Q: The target is a DsrE family protein from Bacillales.

Target sequence: MTSAQKFVIIIQANQQDVGKAVHGLLYGYELHEEGFEVEILFDGAGTEWPNAFSNAEHPFNGLFKQVMKAGIIKGGCQACSGFFDTADDVREAGVSLVGNEKTGGHIPFAQYIKDGYLPIVL

Starting minibinder: GLNIDFENFTLRDLMAIMSEMDAQGAFETERGIKKAAAVVNYYFARRNGEPAPDAEELRAFLAS

A model of the two together, with the target as the first chain:
């Protein structure tokens, strides 16, 4: 029963709260290793993280690469990356921009809920 | 100090250590952030069969 539960982890923490972003990555990794379907999204100020983490000098660059290798980082909010001027940075880090016309370019949060994902927002 | 058995280091241990370091304020300073990252990097290096500092070197860094 619990192995059928899906999770979407939405990282909104800004650059001053690296602990929340790191915990979001680690929670996602743990759930993935336990066999749950997990998606990690960067939203709002959190769209700054793909660039920060992809920097080889960042202390958590290795963690970011490990979680990317697991295939569970699914995107950054398209609309938010426009507002924060992070869209090119997100793409250059190898992270997709997610959003559609129905959501005004924002992550499709309600659709995740309808599809059975438990949201965890950090 | 953290009393960590790095020779029997599991993902559950990593998560507990991150929570404890967070409670001690590690993520609020550059030094604490580097210490937290060292623990995470050690875990993944061991998991991946890659070179990692030995447990005594890590423990000394965390105590510094």
């Amino acid at each position: 029963m619990t192995s059928a539960q899906k999770f979407v982890i939405i990282i909104q923490a800004n650059q001053q709260d690296v602990g929340k972003a790191v915990h979001g990555l680690l929670y996602g990794y743990e759930l993935h290793e336990e066999g749950f379907e997990v998606e990690i999204l960067f939203d709002g100020a959190g769209t700054e993280w793909p660039n920060a983490f992809s920097n080889a000098e960042h202390p958590f660059n290795g963690l970011f690469k490990q979680v990317m290798k697991a295939g569970i980082i699914k995107g950054g909010c398209q609309a938010c990356s426009g507002f924060f001027d992070t869209a090119d940075d997100v793409r250059e880090a190898g992270v997709s921009l997610v959003g559609n016309e129905k959501t005004g370019g924002h992550i499709p949060f309600a659709q995740y809920i309808k599809d059975g994902y438990l949201p965890i927002v950090l | 100090g953290l009393n960590i058995d790095f020779e029997n280091f599991t993902l559950r241990d990593l998560m507990a250590i991150m929570s404890e370091m967070d409670a001690q304020g590690a993520f609020e300073t550059e030094r604490g952030i580097k210490k937290a990252a060292a623990v995470v990097n050690y875990y993944f290096a061991r998991r991946n069969g890659e070179p990692a500092p030995d447990a005594e070197e890590l423990r000394a860094f965390l105590a510094s």

All structures and outcomes here are computed predictions rather than measurements, so real binding may differ.

In the first round, what do the binder swaps L11->N, I33->V and F44->Y do?

A: Predicted binding is reduced, so the starting design remains the parent sequence. L11 lies against the target's Y29, E30 and E33, whereas asparagine keeps only E30, with a hydrogen bond. The shorter V33 loses target V18, while Y44 keeps the phenylalanine's partners. Lost nonpolar contact is a plausible cause, though no single swap can be blamed.

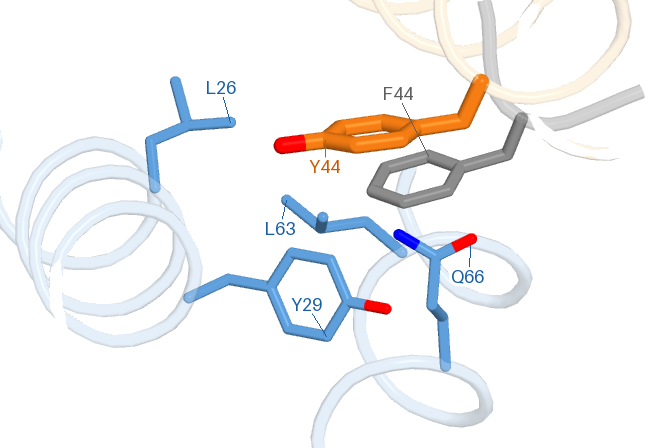
F44->Y is shown with the old side chain in gray, the new one in orange, and target L26, Y29, L63 and Q66 in blue. The close-ups each come from a single predicted structure, whose polar contacts are dashed; the text follows the consensus of the predictions, so the two can differ.

Q: What about M15->A with A37->M?

A: The pair comes out far behind in the prediction, with no reliable placement on the target. In the parent sequence, M15 in the first helix covers target L26 and Y27, and A37 in the second sits against the target's loop at P59 and F60. The swaps may open a gap at one site and crowd the other.

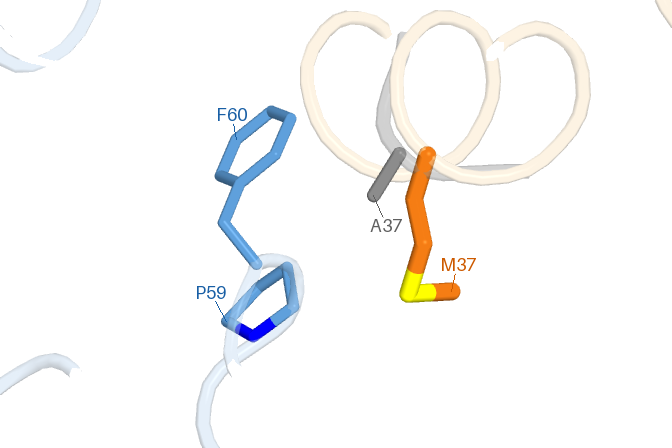
A37->M is shown beside target P59 and F60.

Q: How do L14->F and I33->F fare?

A: They are computed to be strongly unfavorable, and the binder's position becomes uncertain. L14 only grazes target L26, while I33 fits against target V18, P59 and F60. An aromatic ring may be too bulky at either position.

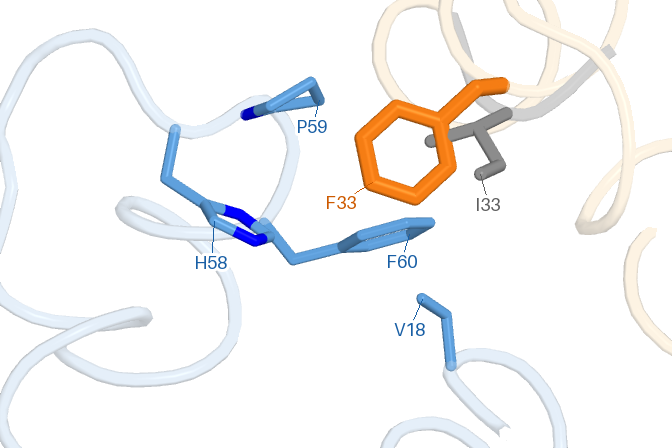
I33->F is shown with target V18, H58, P59 and F60.

Q: And L11->F with D22->T?

A: Predicted binding is essentially unchanged, and the parent sequence stays. F11 keeps target Y29 and E30 and trades E33 for L26, which the binder's M18 stops touching. T22 hardly reaches target H23, where the aspartate rests. Position 11 seems to accept another large hydrophobic residue, although the two effects could cancel.

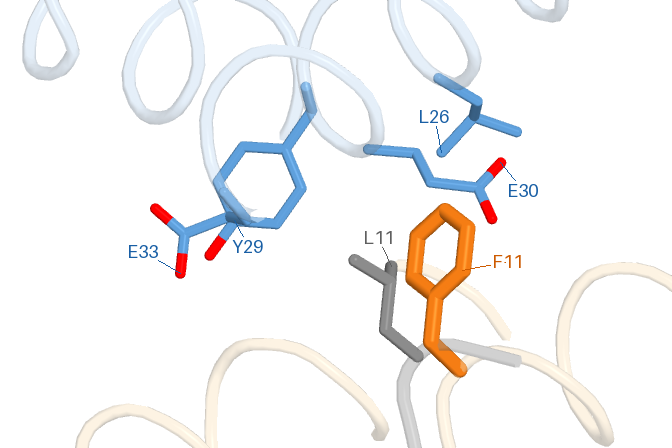
L11->F is shown among target L26, Y29, E30 and E33.

Q: What happens with V40->K, F44->L and R47->H, all in the second helix?

A: This variant is predicted to bind much more weakly, and no dependable complex emerges. In the parent sequence, V40 and F44 both contact target L63, F44 also meets Y29 and Q66, and R47 forms a hydrogen bond to target Y29 and a salt bridge to E33. Putting a charge against a hydrophobic surface, losing the ring or shortening the arginine could each contribute.

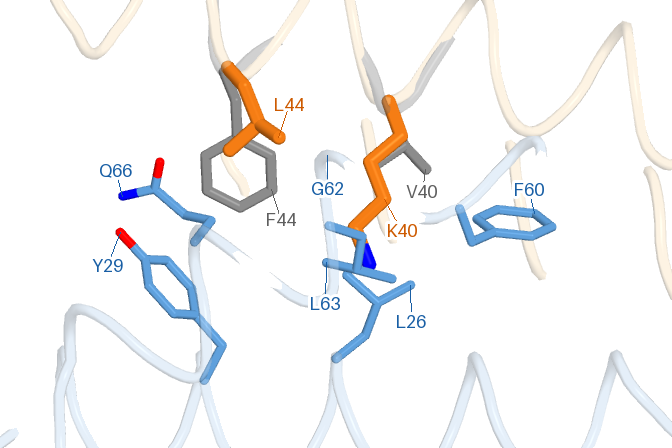
V40->K and F44->L are overlaid on the parent sequence's pose, near target L26, Y29, F60, L63 and Q66.

Q: What does a round of M18->R, R47->E and N48->V give?

A: It comes out behind in the prediction. R18 keeps target L26 and adds a hydrogen bond to H23. However, E47 replaces the salt bridge to target E33 with a like charge, and V48 cannot keep the hydrogen bond to target Q66. Those losses probably outweigh the gain.

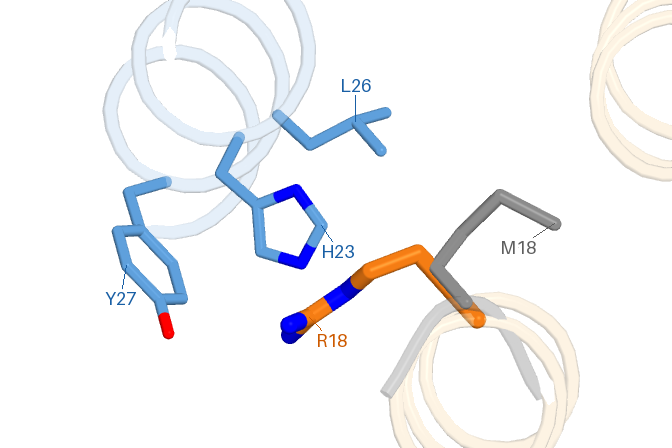
M18->R is shown with target H23, L26 and Y27.

Q: What does M15->Q do by itself?

A: The swap is computed to be unfavorable. Glutamine still lies against target L26 and Y27, and adds hydrogen bonds to E30 and the L26 backbone. The binder's R12 also gains a salt bridge to target E30. Polar groups must shed water to enter an interface, and these new bonds may not repay that cost where methionine's nonpolar chain already fits.

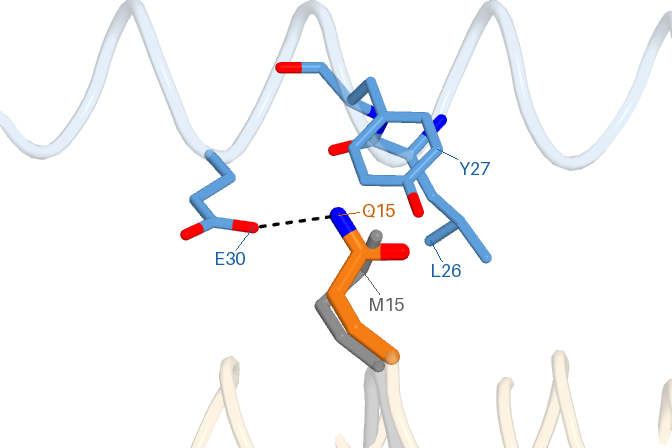
M15->Q is shown beside target L26, Y27 and E30.

Q: How about V40->I with N41->D?

A: Predicted binding is improved, and this becomes the parent sequence. Valine contacts target L63, while the larger isoleucine also reaches F60, as the binder's A36 now does. Residue 41 only brushes target P59, G62 and L63 in either form. Fuller hydrophobic packing is the likely explanation, though neither swap is tested alone.

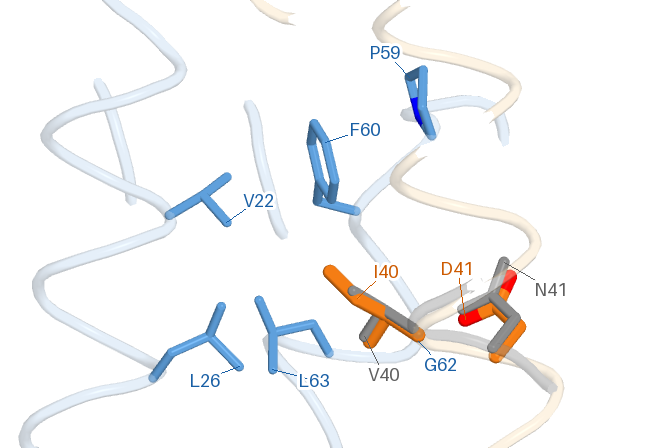
V40->I and N41->D are shown with target V22, L26, P59, F60, G62 and L63.

Q: What follows from R31->E and I40->T?

A: The variant is predicted to bind more weakly and is set aside. Residue 31 has no lasting contact with the target before or after. The smaller, polar T40 scarcely reaches target F60 and L63, and the binder's A36 loses F60 too. This fits a preference for nonpolar bulk at position 40, although the charge reversal might also matter.

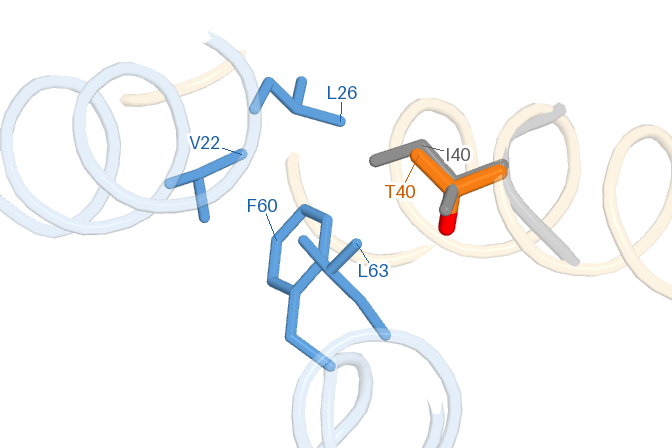
I40->T is shown near target V22, L26, F60 and L63.

Q: And F27->I together with A37->V?

A: Predicted binding is sharply reduced. From the binder's loop, F27 spans target V18, G19, V22, H23 and F60, but isoleucine keeps just G19 and V22. V37 retains target P59 and F60, while the binder's I33 loses target V18. Since glycine has no side chain, target G19 may leave a shallow space better filled by a flat ring.

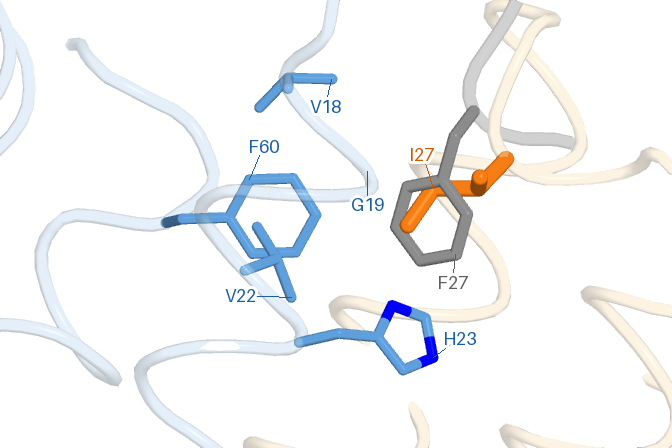
F27->I is shown against target V18, G19, V22, H23 and F60.

Q: What is the effect of M18->I alone?

A: It comes out about level in the prediction, so M18 stays. Both side chains rest on target L26, suggesting that either hydrophobic shape can supply this contact.

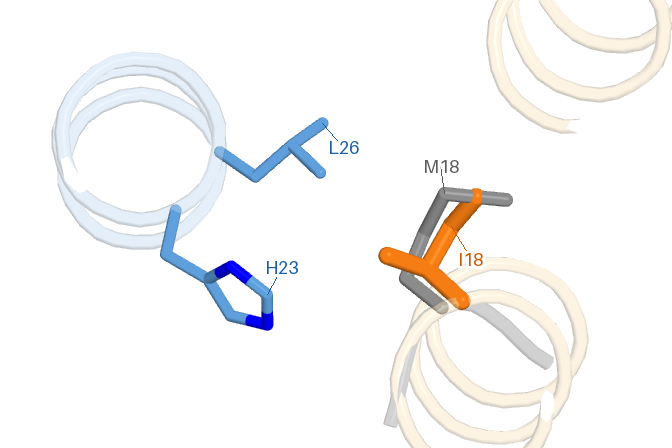
M18->I is shown next to target H23 and L26.

Q: And I17->L, one position earlier?

A: It comes out ahead in the prediction and joins the parent sequence. Neither residue touches the target consistently, so direct contacts do not explain the result. The binder's M15 gains contact with target E30, and leucine, which generally favors helices more than isoleucine does, may help settle the first helix.

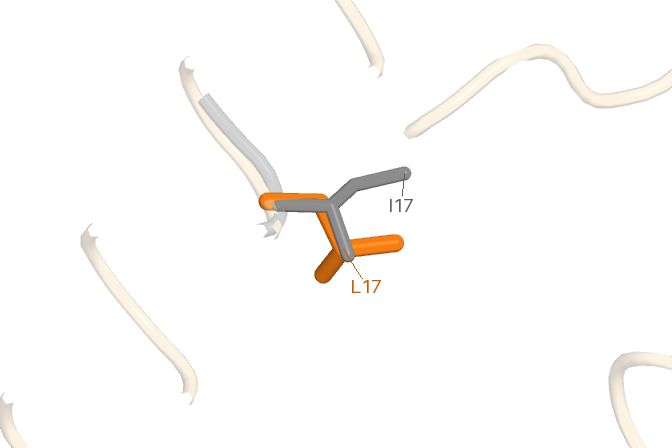
I17->L is shown with no target residue close enough to draw.

Q: How does the round with S19->H, N48->D and D54->S turn out?

A: This variant is predicted to bind more tightly, and all three swaps carry forward. D48 forms a hydrogen bond to target Q66, which N48 only skims in the preceding parent sequence. H19 loses serine's faint contact with target H23, and loop residue 54 has no regular target partner either way. The binder's I40 also reaches target L26. The new contacts may help, but the credit cannot be divided.

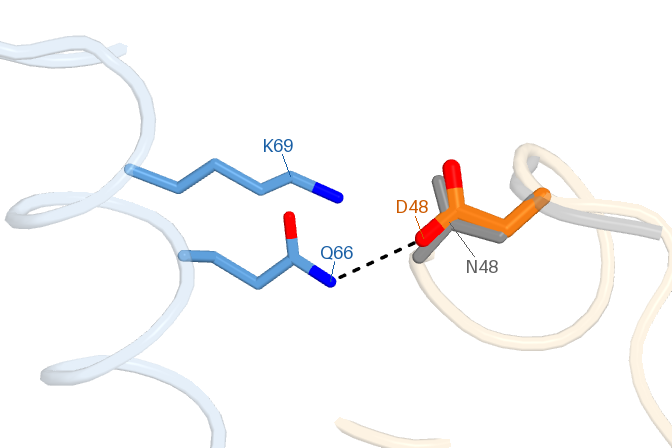
N48->D is shown beside target Q66 and K69.

Q: What do M15->E and F27->T do?

A: Together they are computed to be highly unfavorable. E15 gives up methionine's packing against target L26, Y27 and E30 and brings a negative charge close to E30. T27 retains only target G19 from the ring's broad footprint. Repulsion and lost packing probably both contribute.

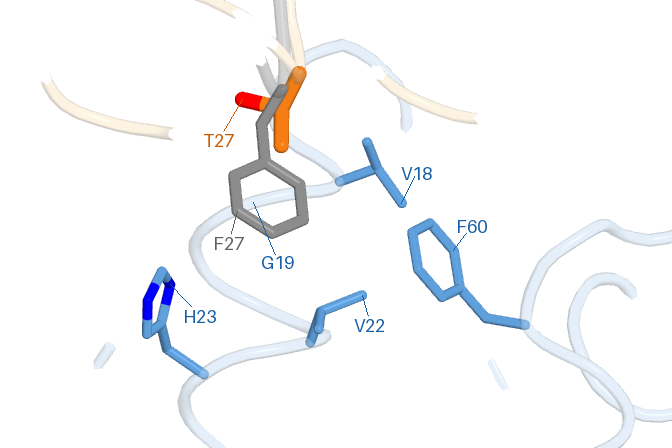
F27->T is shown with target V18, G19, V22, H23 and F60.

Q: What about D22->L, F27->L and F44->I?

A: The combination falls far behind in the prediction. L22 still meets target H23, but L27 keeps only target G19. I44 loses target Y29 and L63 and retains Q66, whose hydrogen bond to the binder's D48 disappears. Hydrophobic character alone seems a poor substitute for the reach of the rings.

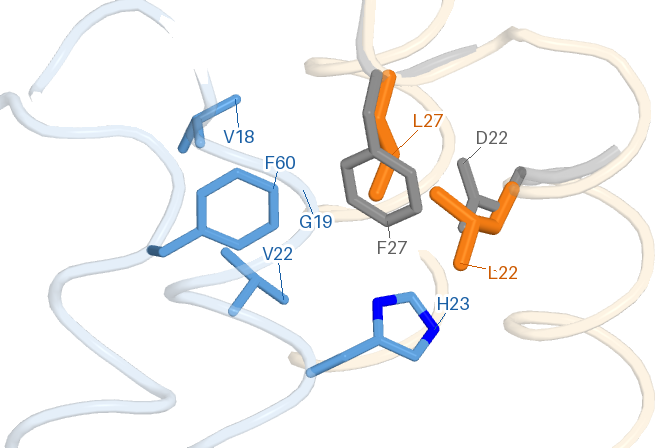
F27->L and D22->L are shown near target V18, G19, V22, H23 and F60.

Q: How does M15->D with D48->N compare?

A: Predicted binding is reduced, and neither swap is kept. N48 preserves the hydrogen bond to target Q66, whereas D15 loses methionine's packing and sits near the negative charge of target E30. Position 15 is therefore the likelier cause. New hydrogen bonds from the binder's H19 and D22 to target Y27 and H23, respectively, apparently do not compensate.

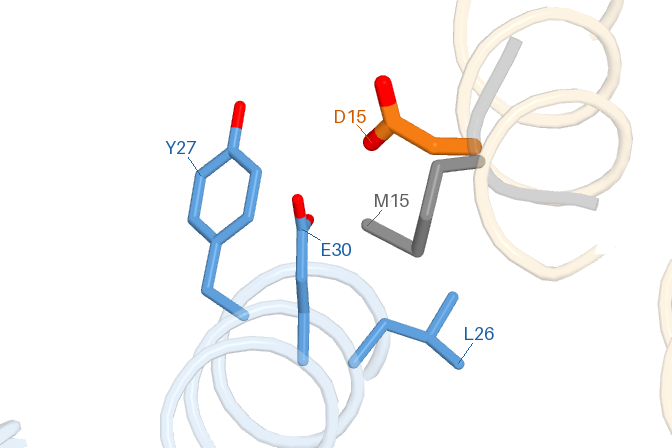
M15->D is shown beside target L26, Y27 and E30.

Q: And P51->E?

A: The swap is computed to be roughly neutral, so the parent sequence keeps P51. Neither residue at this loop position makes a persistent contact with the target.

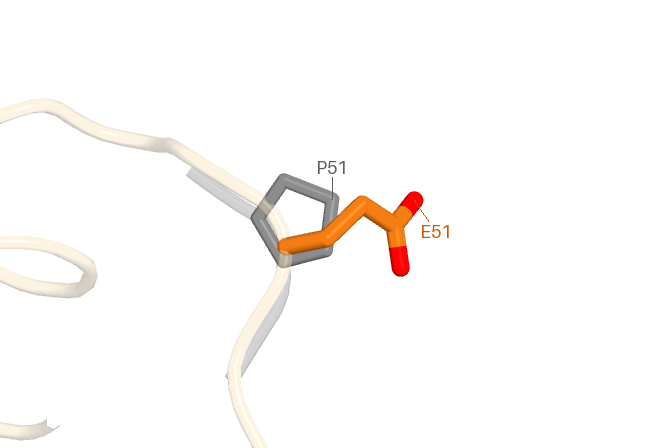
P51->E is shown with no target residue within drawing range.

Q: Which design is best overall?

A: It is the one carrying I17->L, S19->H, V40->I, N41->D, N48->D and D54->S. It comes out far ahead of the start in the prediction, with a confidently modelled interface.

Its sequence: GLNIDFENFTLRDLMALMHEMDAQGAFETERGIKKAAAVIDYYFARRDGEPAPSAEELRAFLAS

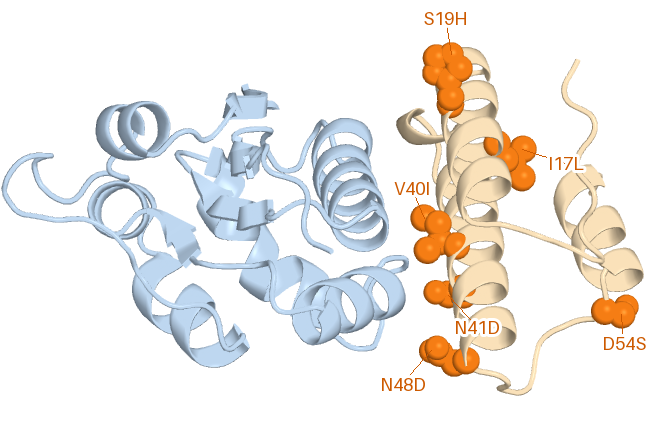
The whole final complex is shown with the target in pale blue, the binder in pale orange, and side chains that differ from the start as orange spheres.

Q: What does this target want from a binder?

A: The predictions favor a largely hydrophobic face with closely matched shapes. On the binder's first helix, that means methionine at 15 against target L26, Y27 and E30, supported by leucine or perhaps phenylalanine at 11 and methionine or isoleucine at 18. Leucine is favored at 17, apparently indirectly. In the loop, the favored residue is F27, spanning target G19, V22, H23 and F60.

On the second helix, they favor I33 and the small A36 and A37 against the target's P59 and F60 loop, isoleucine at 40 reaching target L26, F60 and L63, and an aromatic ring at 44 over target Y29, L63 and Q66. At 48, aspartate or asparagine can supply a hydrogen bond to target Q66.

The predictions disfavor polar residues at binder positions 15 and 40, acidic ones at 15 or 47 near target E30 and E33, loss of the rings at 27 and 44, and added bulk at 33 or 37. Most of these lessons are inferred from combined swaps. The most direct comes from M15->Q, where extra hydrogen bonds accompany weaker predicted binding.